The target is a putative pterin-4-alpha-carbinolamine dehydratase from Cellvibrionales.

Target sequence: MASNLLNLDCNSDYSNSEKMDSETIATHLAQISGWKLVSSNNESRIVRTFSCQNFKKAIELASKIGAEADRQDHHPSILVEWGKCTVTWWTHALGGLHLNDFIMAKKSEKLALLDT

Starting nanobody, numbered sequentially along the chain: EVQLVESGGGLVQAGGSLGLSCSASGLDISFYSMGWYRQAPGKQREFVARITTTGYPRYADTVKGRFTISRDNAKNTVYLQMNSLKPEDTAVYYCSSNNDLRGSYWGQGTLVTVSS

Predicted starting complex, target first:
């Protein structure tokens, strides 16, 4: 039974946390749509490019994701191009992926749907 | 050297109120999300409240309506007003600071005991 990631909030207490292993990553990837697992500097990250109508809409989506990132105190990198908003999640403190990254990926999907 | 120092803990009767404060030194809290966590004996540390750099508060469901977090960046201090206290609120309360790039810091904690 998959958890409803959208209803969860991020937790910034990493004191007893480790970055996810590959099986855990695969389990959580199944709960989100259109995200790819990538590696940068030996750190696992998840990335998705959202298609947008134009540059203004891509900026608007980036701003909405940014506001949610501030509310959850967990922040992505965001690349805005004409018609595209590319969002990358990972957990800096762990050098890899944490449940927070999948929570925020799911919230990003919701924000993209509401804005189109 | 960064220090977060909690104060205001003590013994209080159920239904009573208690105000906690956390003074920071060696860092400027205006760049950090500030929060309170608590740990009861034999339990894992749990989220209580957080207030972002933009002043957006979030509370654990168990404390909503009873606890209020606030920050005074000019005094480099964060507060937790706890009203309608219950024996279940008994715990060591930790002040925390978090910034995805700058890292996180923890205080040593202050004990709150709520007697029935």
């Amino acid at each position: 039974m998959a958890s409803n990631l959208l209803n969860l909030d991020c937790n910034s207490d990493y004191s007893n946390s480790e970055k996810m292993d590959s099986e855990t990553i695969a389990t959580h990837l199944a709960q989100i749509s259109g995200w790819k697992l990538v590696s940068s500097n030996n750190e696992s990250r998840i990335v998705r490019t959202f298609s947008c109508q134009n540059f203004k809409k891509a900026i608007e989506l980036a701003s909405k994701i940014g506001a949610e990132a501030d509310r959850q105190d967990h922040h992505p990198s965001i690349l805005v191009e004409w018609g595209k908003c590319t969002v990358t999640w990972w957990t800096h403190a762990l050098g890899g992926l944490h449940l927070n990254d999948f929570i925020m990926a799911k919230k990003s999907e919701k924000l993209a749907l509401l804005d189109t | 050297e960064v220090q977060l120092v909690e104060s205001g803990g003590g013994l209080v009767q159920a239904g009573g109120s208690l105000g906690l404060s956390c003074s920071a030194s060696g860092l400027d809290i205006s760049f950090y999300s500030m929060g309170w966590y608590r740990q009861a004996p034999g339990k894992q540390r749990e989220f209580v409240a957080r207030i972002t750099t933009t002043g957006y508060p979030r509370y654990a469901d168990t404390v909503k309506g009873r606890f209020t977090i606030s920050r005074d960046n000019a005094k480099n201090t964060v507060y937790l007003q706890m009203n309608s206290l219950k024996p279940e609120d008994t715990a060591v309360y930790y002040c925390s600071s978090n910034n995805d790039l700058r890292g996180s810091y923890w205080g040593q904690g202050t004990l709150v005991t709520v007697s029935s």

All structures and binding outcomes here are computed predictions, and none has been measured experimentally.

## Arg58Leu and Leu101Tyr

The binder's Arg58, in CDR2, packs against and salt-bridges target Asp9, and hydrogen-bonds to Gln72 and the Cys10 backbone. Leu101, in CDR3, grazes target His92. With Arg58Leu and Leu101Tyr, is predicted binding stronger, weaker or unchanged?

Stronger, and both mutations carry forward. Leu58 keeps only the packing on Asp9, and Tyr101 has no lasting contact. Binder Arg50 trades a hydrogen bond to the target's Arg71 backbone for one to the Cys10 backbone. Arg58's polar contacts seem dispensable, but neither mutation can be credited alone.

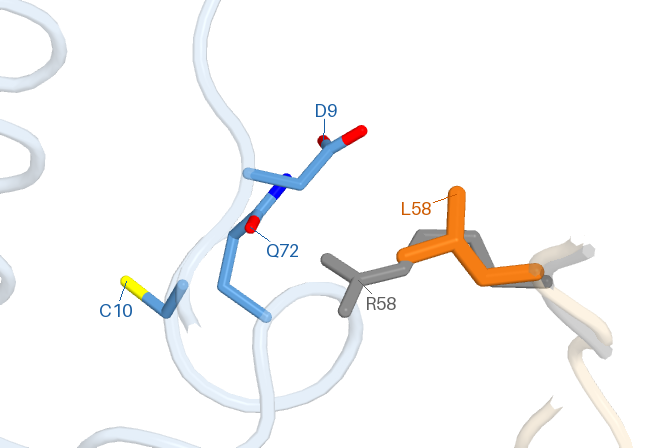
Arg58Leu, with the old side chain gray, the new one orange, and target Asp9, Cys10 and Gln72 blue. The close-ups each come from a single predicted structure, whose polar contacts are dashed; the text goes by what most predictions agree on, which may be fewer bonds.

## Pro57Ile and Asn98His

Binder Pro57, in CDR2, makes no stable contact, while Asn98, in CDR3, packs on target Ser12 and hydrogen-bonds to Asp73. Where should Pro57Ile with Asn98His rank against the best design so far?

Above it in predicted binding, so both are kept. Ile57 also stays clear of the target, and His98 retains the Ser12 packing without the hydrogen bond. The contacts do not explain the gain.

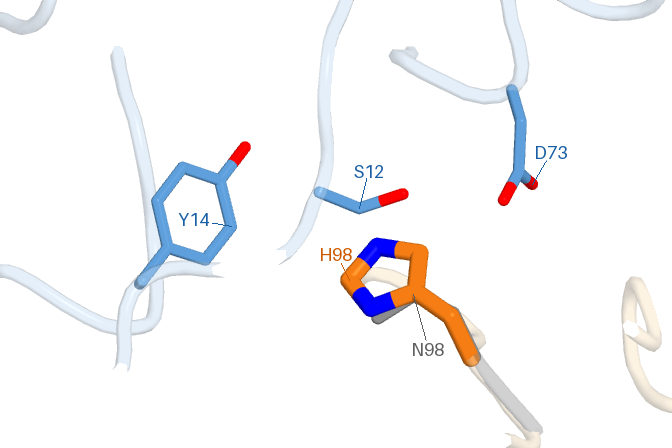
Asn98His near target Ser12, Tyr14 and Asp73.

## Thr54Val

The binder's Thr54, in CDR2, just brushes target Asp70. Is Thr54Val expected to bind worse?

No, about equally, and threonine stays. Valine packs on Asp70 and is similar in size, suggesting that the hydroxyl matters little.

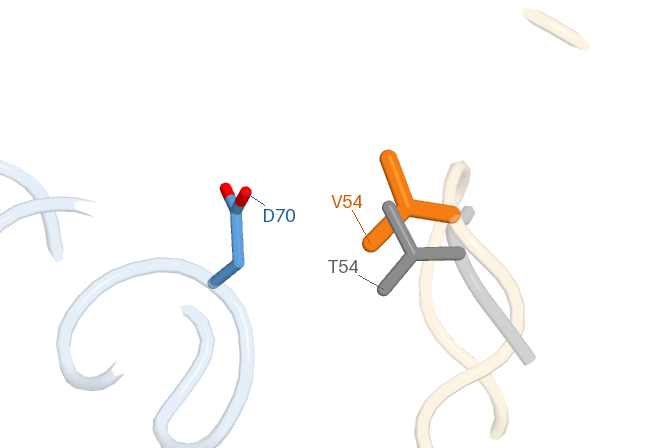
Thr54Val beside target Asp70.

## Arg50Met

Binder Arg50, in CDR2, hydrogen-bonds to the target's Cys10 and Gln72 backbones and packs on Gln72 and Asp73. Does Arg50Met preserve, improve or reduce predicted binding?

It reduces it. Methionine retains only the Asp73 packing, probably because it offers length without arginine's hydrogen-bond donors.

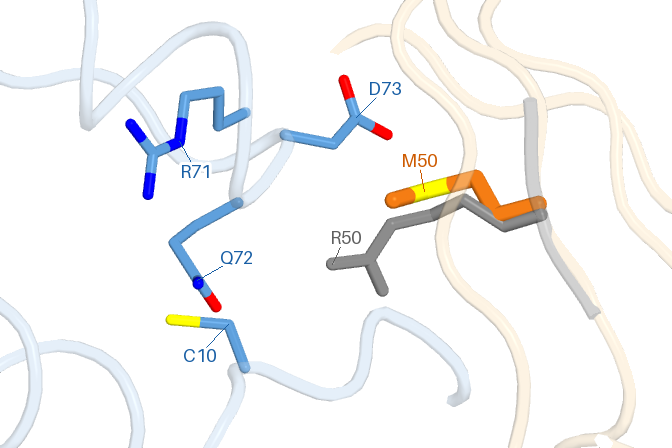
Arg50Met among target Cys10, Arg71, Gln72 and Asp73.

## Ser33Ala

The binder's Ser33, in CDR1, packs against target Asp73 and hydrogen-bonds to it. Is the Ser33Ala variant predicted to be the better binder?

Yes, and it becomes the best design so far. Alanine keeps the packing, and binder His98 now hydrogen-bonds to Asp73. Binder Thr54 and Asp100 also gain packing on target Asp70 and His74, respectively. Removing the hydroxyl may let the surrounding loops settle closer.

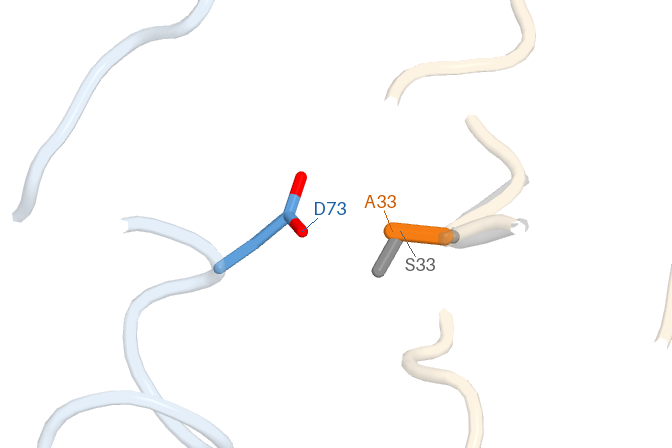
Ser33Ala beside target Asp73.

## Arg50Thr and Tyr56Gln

Binder Arg50 bonds to the target's Cys10 and Gln72 backbones, and Tyr56, also in CDR2, rests on target Arg71. How does Arg50Thr with Tyr56Gln fare in the prediction?

Far worse, with no reliable placement on the target. Threonine is probably too short for arginine's bonds and glutamine lacks tyrosine's ring, though their effects cannot be separated.

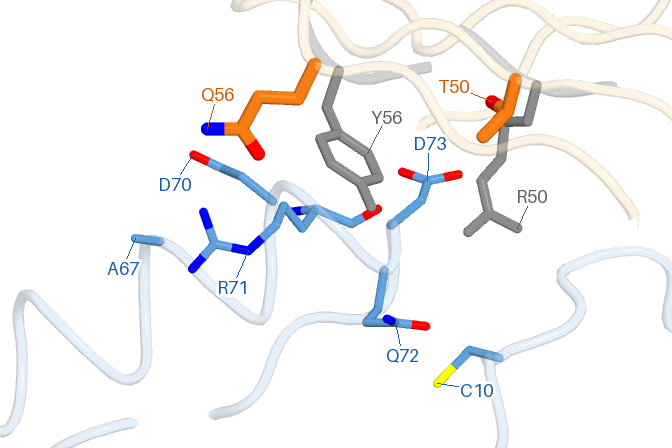
Arg50Thr and Tyr56Gln with target Cys10, Ala67, Asp70, Arg71, Gln72 and Asp73.

## Tyr56Gly and Asp100Tyr

Binder Tyr56 lies against target Arg71. Asp100, in CDR3, packs on target His74 and hydrogen-bonds to it and the His75 backbone. Do Tyr56Gly and Asp100Tyr make the predicted binding stronger, weaker or no different?

Much weaker. Gly56 loses hold of the target, and Tyr100 exchanges aspartate's contacts for packing on target His92. Either loss could be responsible.

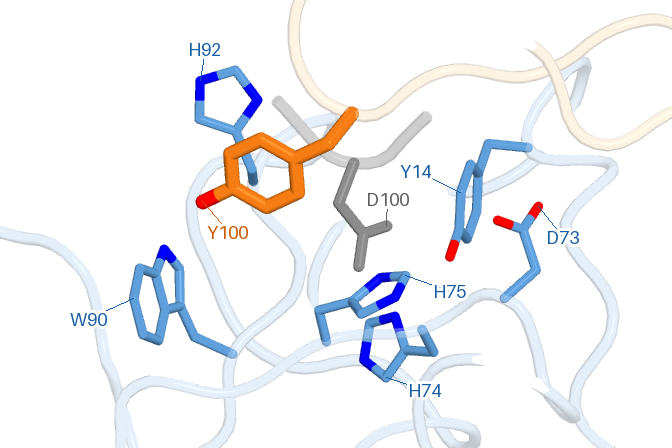
Asp100Tyr with target Tyr14, Asp73, His74, His75, Trp90 and His92.

## Thr54Arg and Leu58Pro

In the binder's CDR2, Thr54 packs on target Asp70 and Leu58 on Asp9. How should Thr54Arg with Leu58Pro rank against the best design so far?

Far below it in predicted binding, even though Arg54 forms a salt bridge with Asp70. Pro58 leaves Asp9 and only skims target Arg71, while binder Arg50 and Asp100 each lose a hydrogen bond. Proline may distort the backbone, but arginine's bulk could also contribute.

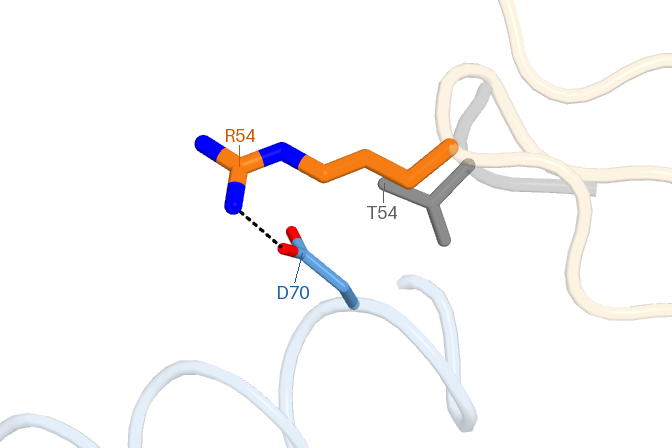
Thr54Arg beside target Asp70.

## Ala33Ser and His98Phe

Binder Ala33 packs on target Asp73, while His98 hydrogen-bonds to that aspartate and packs on Ser12. Is the variant with Ala33Ser and His98Phe expected to bind worse?

Yes, worse. Ser33 regains its bond to Asp73, and Phe98 packs on target Ser12, Tyr14 and Asp73 but cannot hydrogen-bond. Binder Asp100 loses His74. Restoring serine undoes an earlier gain, so phenylalanine's own effect is uncertain.

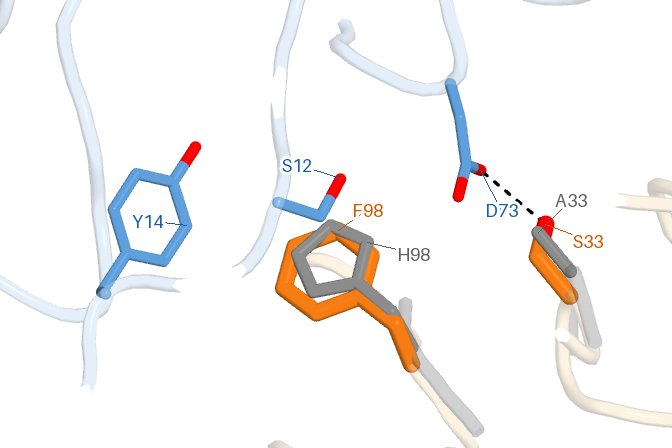
His98Phe and Ala33Ser near target Ser12, Tyr14 and Asp73.

## Ala33Val

The methyl group of binder Ala33 sits against target Asp73. Is predicted binding preserved, improved or reduced after Ala33Val?

Reduced. Valine still touches Asp73, but binder Arg50 no longer does. Binder Thr54 also leaves target Asp70, and Asp100 shifts a hydrogen bond from target His74 to His75. The branched side chain probably crowds a tight spot.

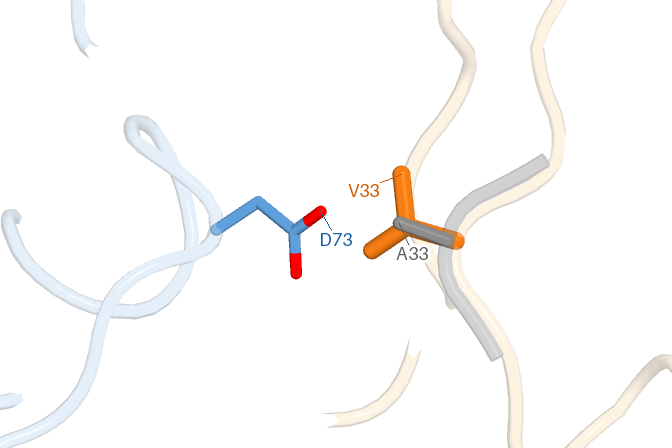
Ala33Val against target Asp73.

## Ala33Arg and Asp100Thr

Binder Ala33 contacts target Asp73, and Asp100 bonds to target His74 and the His75 backbone. Are Ala33Arg and Asp100Thr predicted to make a better binder?

No, a far worse one, with no trustworthy model of the complex. Arginine may not fit, and threonine lacks aspartate's carboxylate; either could account for the drop.

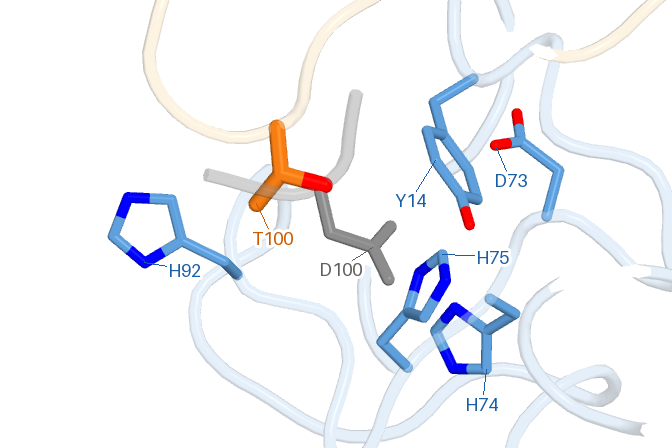
Asp100Thr with target Tyr14, Asp73, His74, His75 and His92.

## Arg50Ala and Thr52Val

Binder Arg50 bonds to the target's Cys10 and Gln72 backbones, while Thr52, also in CDR2, lightly touches target Asp70 and Arg71. How is Arg50Ala with Thr52Val predicted to fare?

Much worse, and its position on the target becomes uncertain. Losing arginine is the likelier cause, given the methionine result, although Thr52Val is untested alone.

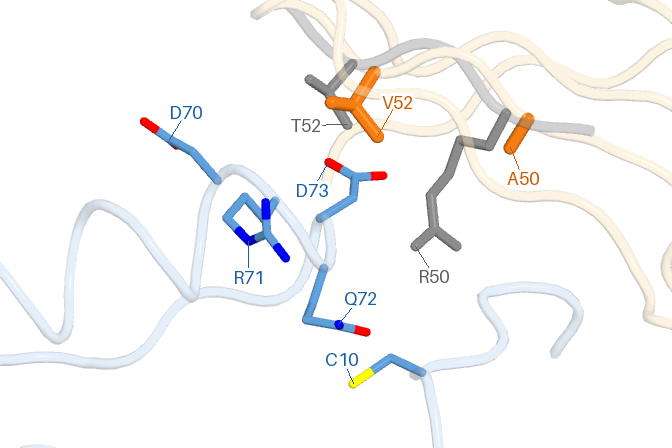
Arg50Ala and Thr52Val with target Cys10, Asp70, Arg71, Gln72 and Asp73.

## Tyr56Phe

Binder Tyr56 packs against target Arg71. Does Tyr56Phe give a stronger predicted binder, a weaker one, or no change?

Essentially no change, so tyrosine stays. Phenylalanine keeps the Arg71 contact, suggesting that the ring does the work and the hydroxyl adds little.

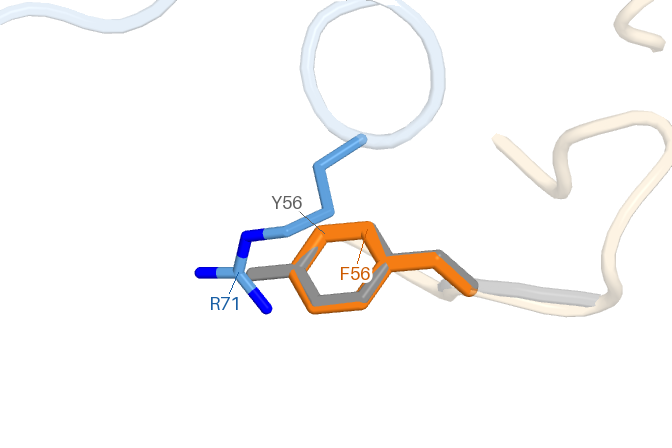
Tyr56Phe against target Arg71.

## Ala33Lys

Binder Ala33 rests on the target's negatively charged Asp73. Where should Ala33Lys rank against the best design so far?

Far below it in predicted binding, with no dependable bound arrangement. Lysine complements the charge, but as with valine, there is probably too little room.

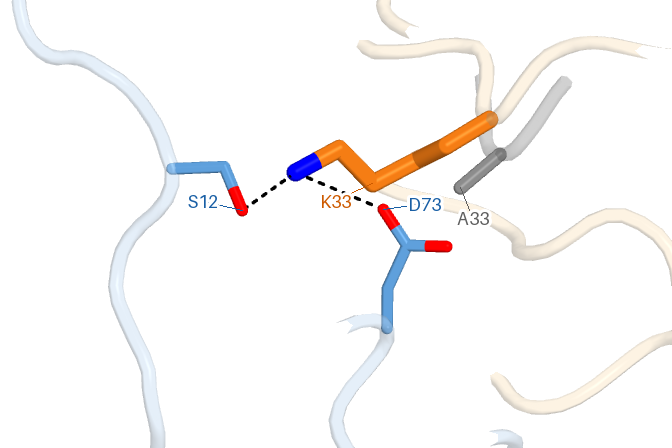
Ala33Lys near target Ser12 and Asp73.

## Tyr56Arg

The ring of binder Tyr56 lies on target Arg71. Is Tyr56Arg expected to bind worse?

Yes, far worse. Arg56 still packs on Arg71, but brings two positive charges together. Their repulsion may explain why binder Thr54 and Asp100 lose target Asp70 and His74, respectively.

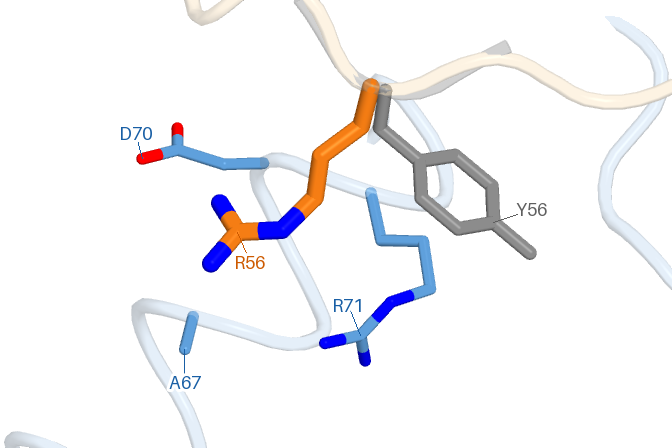
Tyr56Arg with target Ala67, Asp70 and Arg71.

## Asp100Leu

Binder Asp100 packs on target His74 and hydrogen-bonds to it and the His75 backbone. Does Asp100Leu preserve, improve or reduce predicted binding?

It reduces it sharply. Leucine packs on target His92 instead and forms neither bond. Since it resembles aspartate in shape, the missing carboxylate is the likely cause, consistent with the tyrosine and threonine variants.

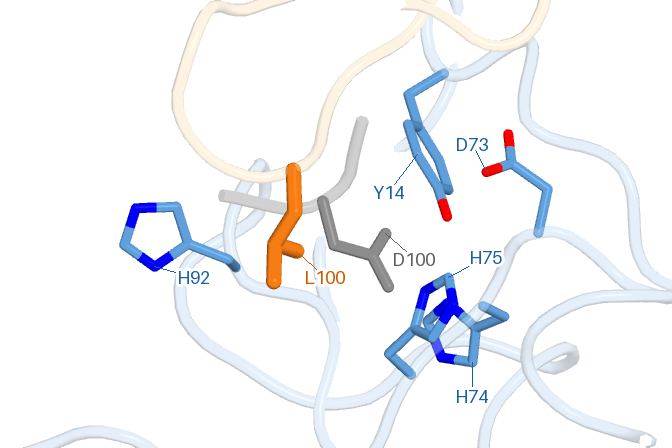
Asp100Leu with target Tyr14, Asp73, His74, His75 and His92.

## Arg50Lys

Binder Arg50 packs on target Asp73 and bonds to the Cys10 and Gln72 backbones. Is the Arg50Lys variant predicted to be the better binder?

No, it is predicted worse. Lysine keeps the positive charge but only the Gln72 bond. Arginine's broad guanidinium group seems necessary to reach both backbone sites.

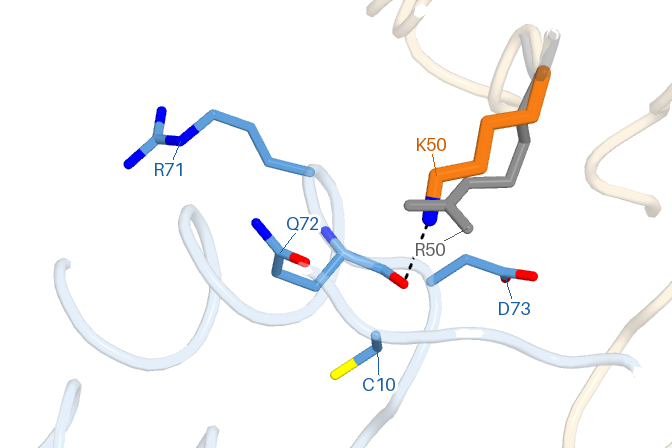
Arg50Lys among target Cys10, Arg71, Gln72 and Asp73.

## What the target wants

The best design overall carries Ser33Ala, Pro57Ile, Arg58Leu, Asn98His and Leu101Tyr. It has a confidently modelled interface and is predicted to bind far better than the starting nanobody.

Final sequence: EVQLVESGGGLVQAGGSLGLSCSASGLDISFYAMGWYRQAPGKQREFVARITTTGYILYADTVKGRFTISRDNAKNTVYLQMNSLKPEDTAVYYCSSHNDYRGSYWGQGTLVTVSS

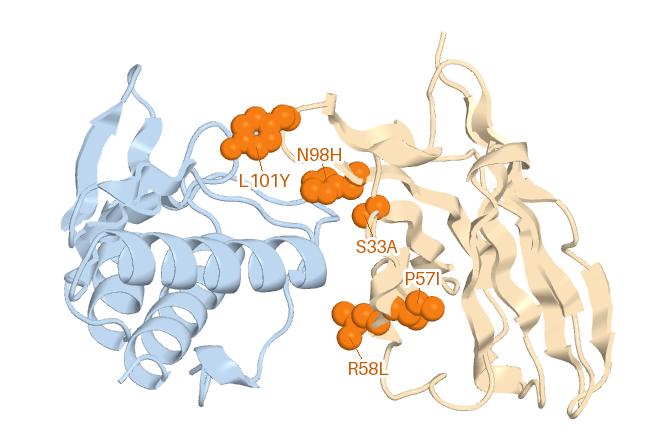
The final complex, with the target pale blue, the binder pale orange and the mutated side chains as orange spheres.

The predictions favor arginine at binder position 50, bridging the target's Cys10 and Gln72 backbones, and aspartate at 100, bonding to target His74 and His75. They prefer alanine at 33, against target Asp73, and tyrosine or phenylalanine at 56, against target Arg71. Threonine and valine serve equally at 54.

Binder Leu58 on target Asp9 and His98 on Ser12 and Asp73 belong to the best design, but each arrived with a second mutation, so their individual value is less certain. In the binder's framework, Tyr37, Arg45 and Trp106 all contact target Asp13 and were never varied.

The predictions argue against anything larger than alanine at 33, a positive charge at 56, and replacing Arg50 or Asp100. On this surface, they favor a close fit and well-placed hydrogen bonds over simply adding opposite charges.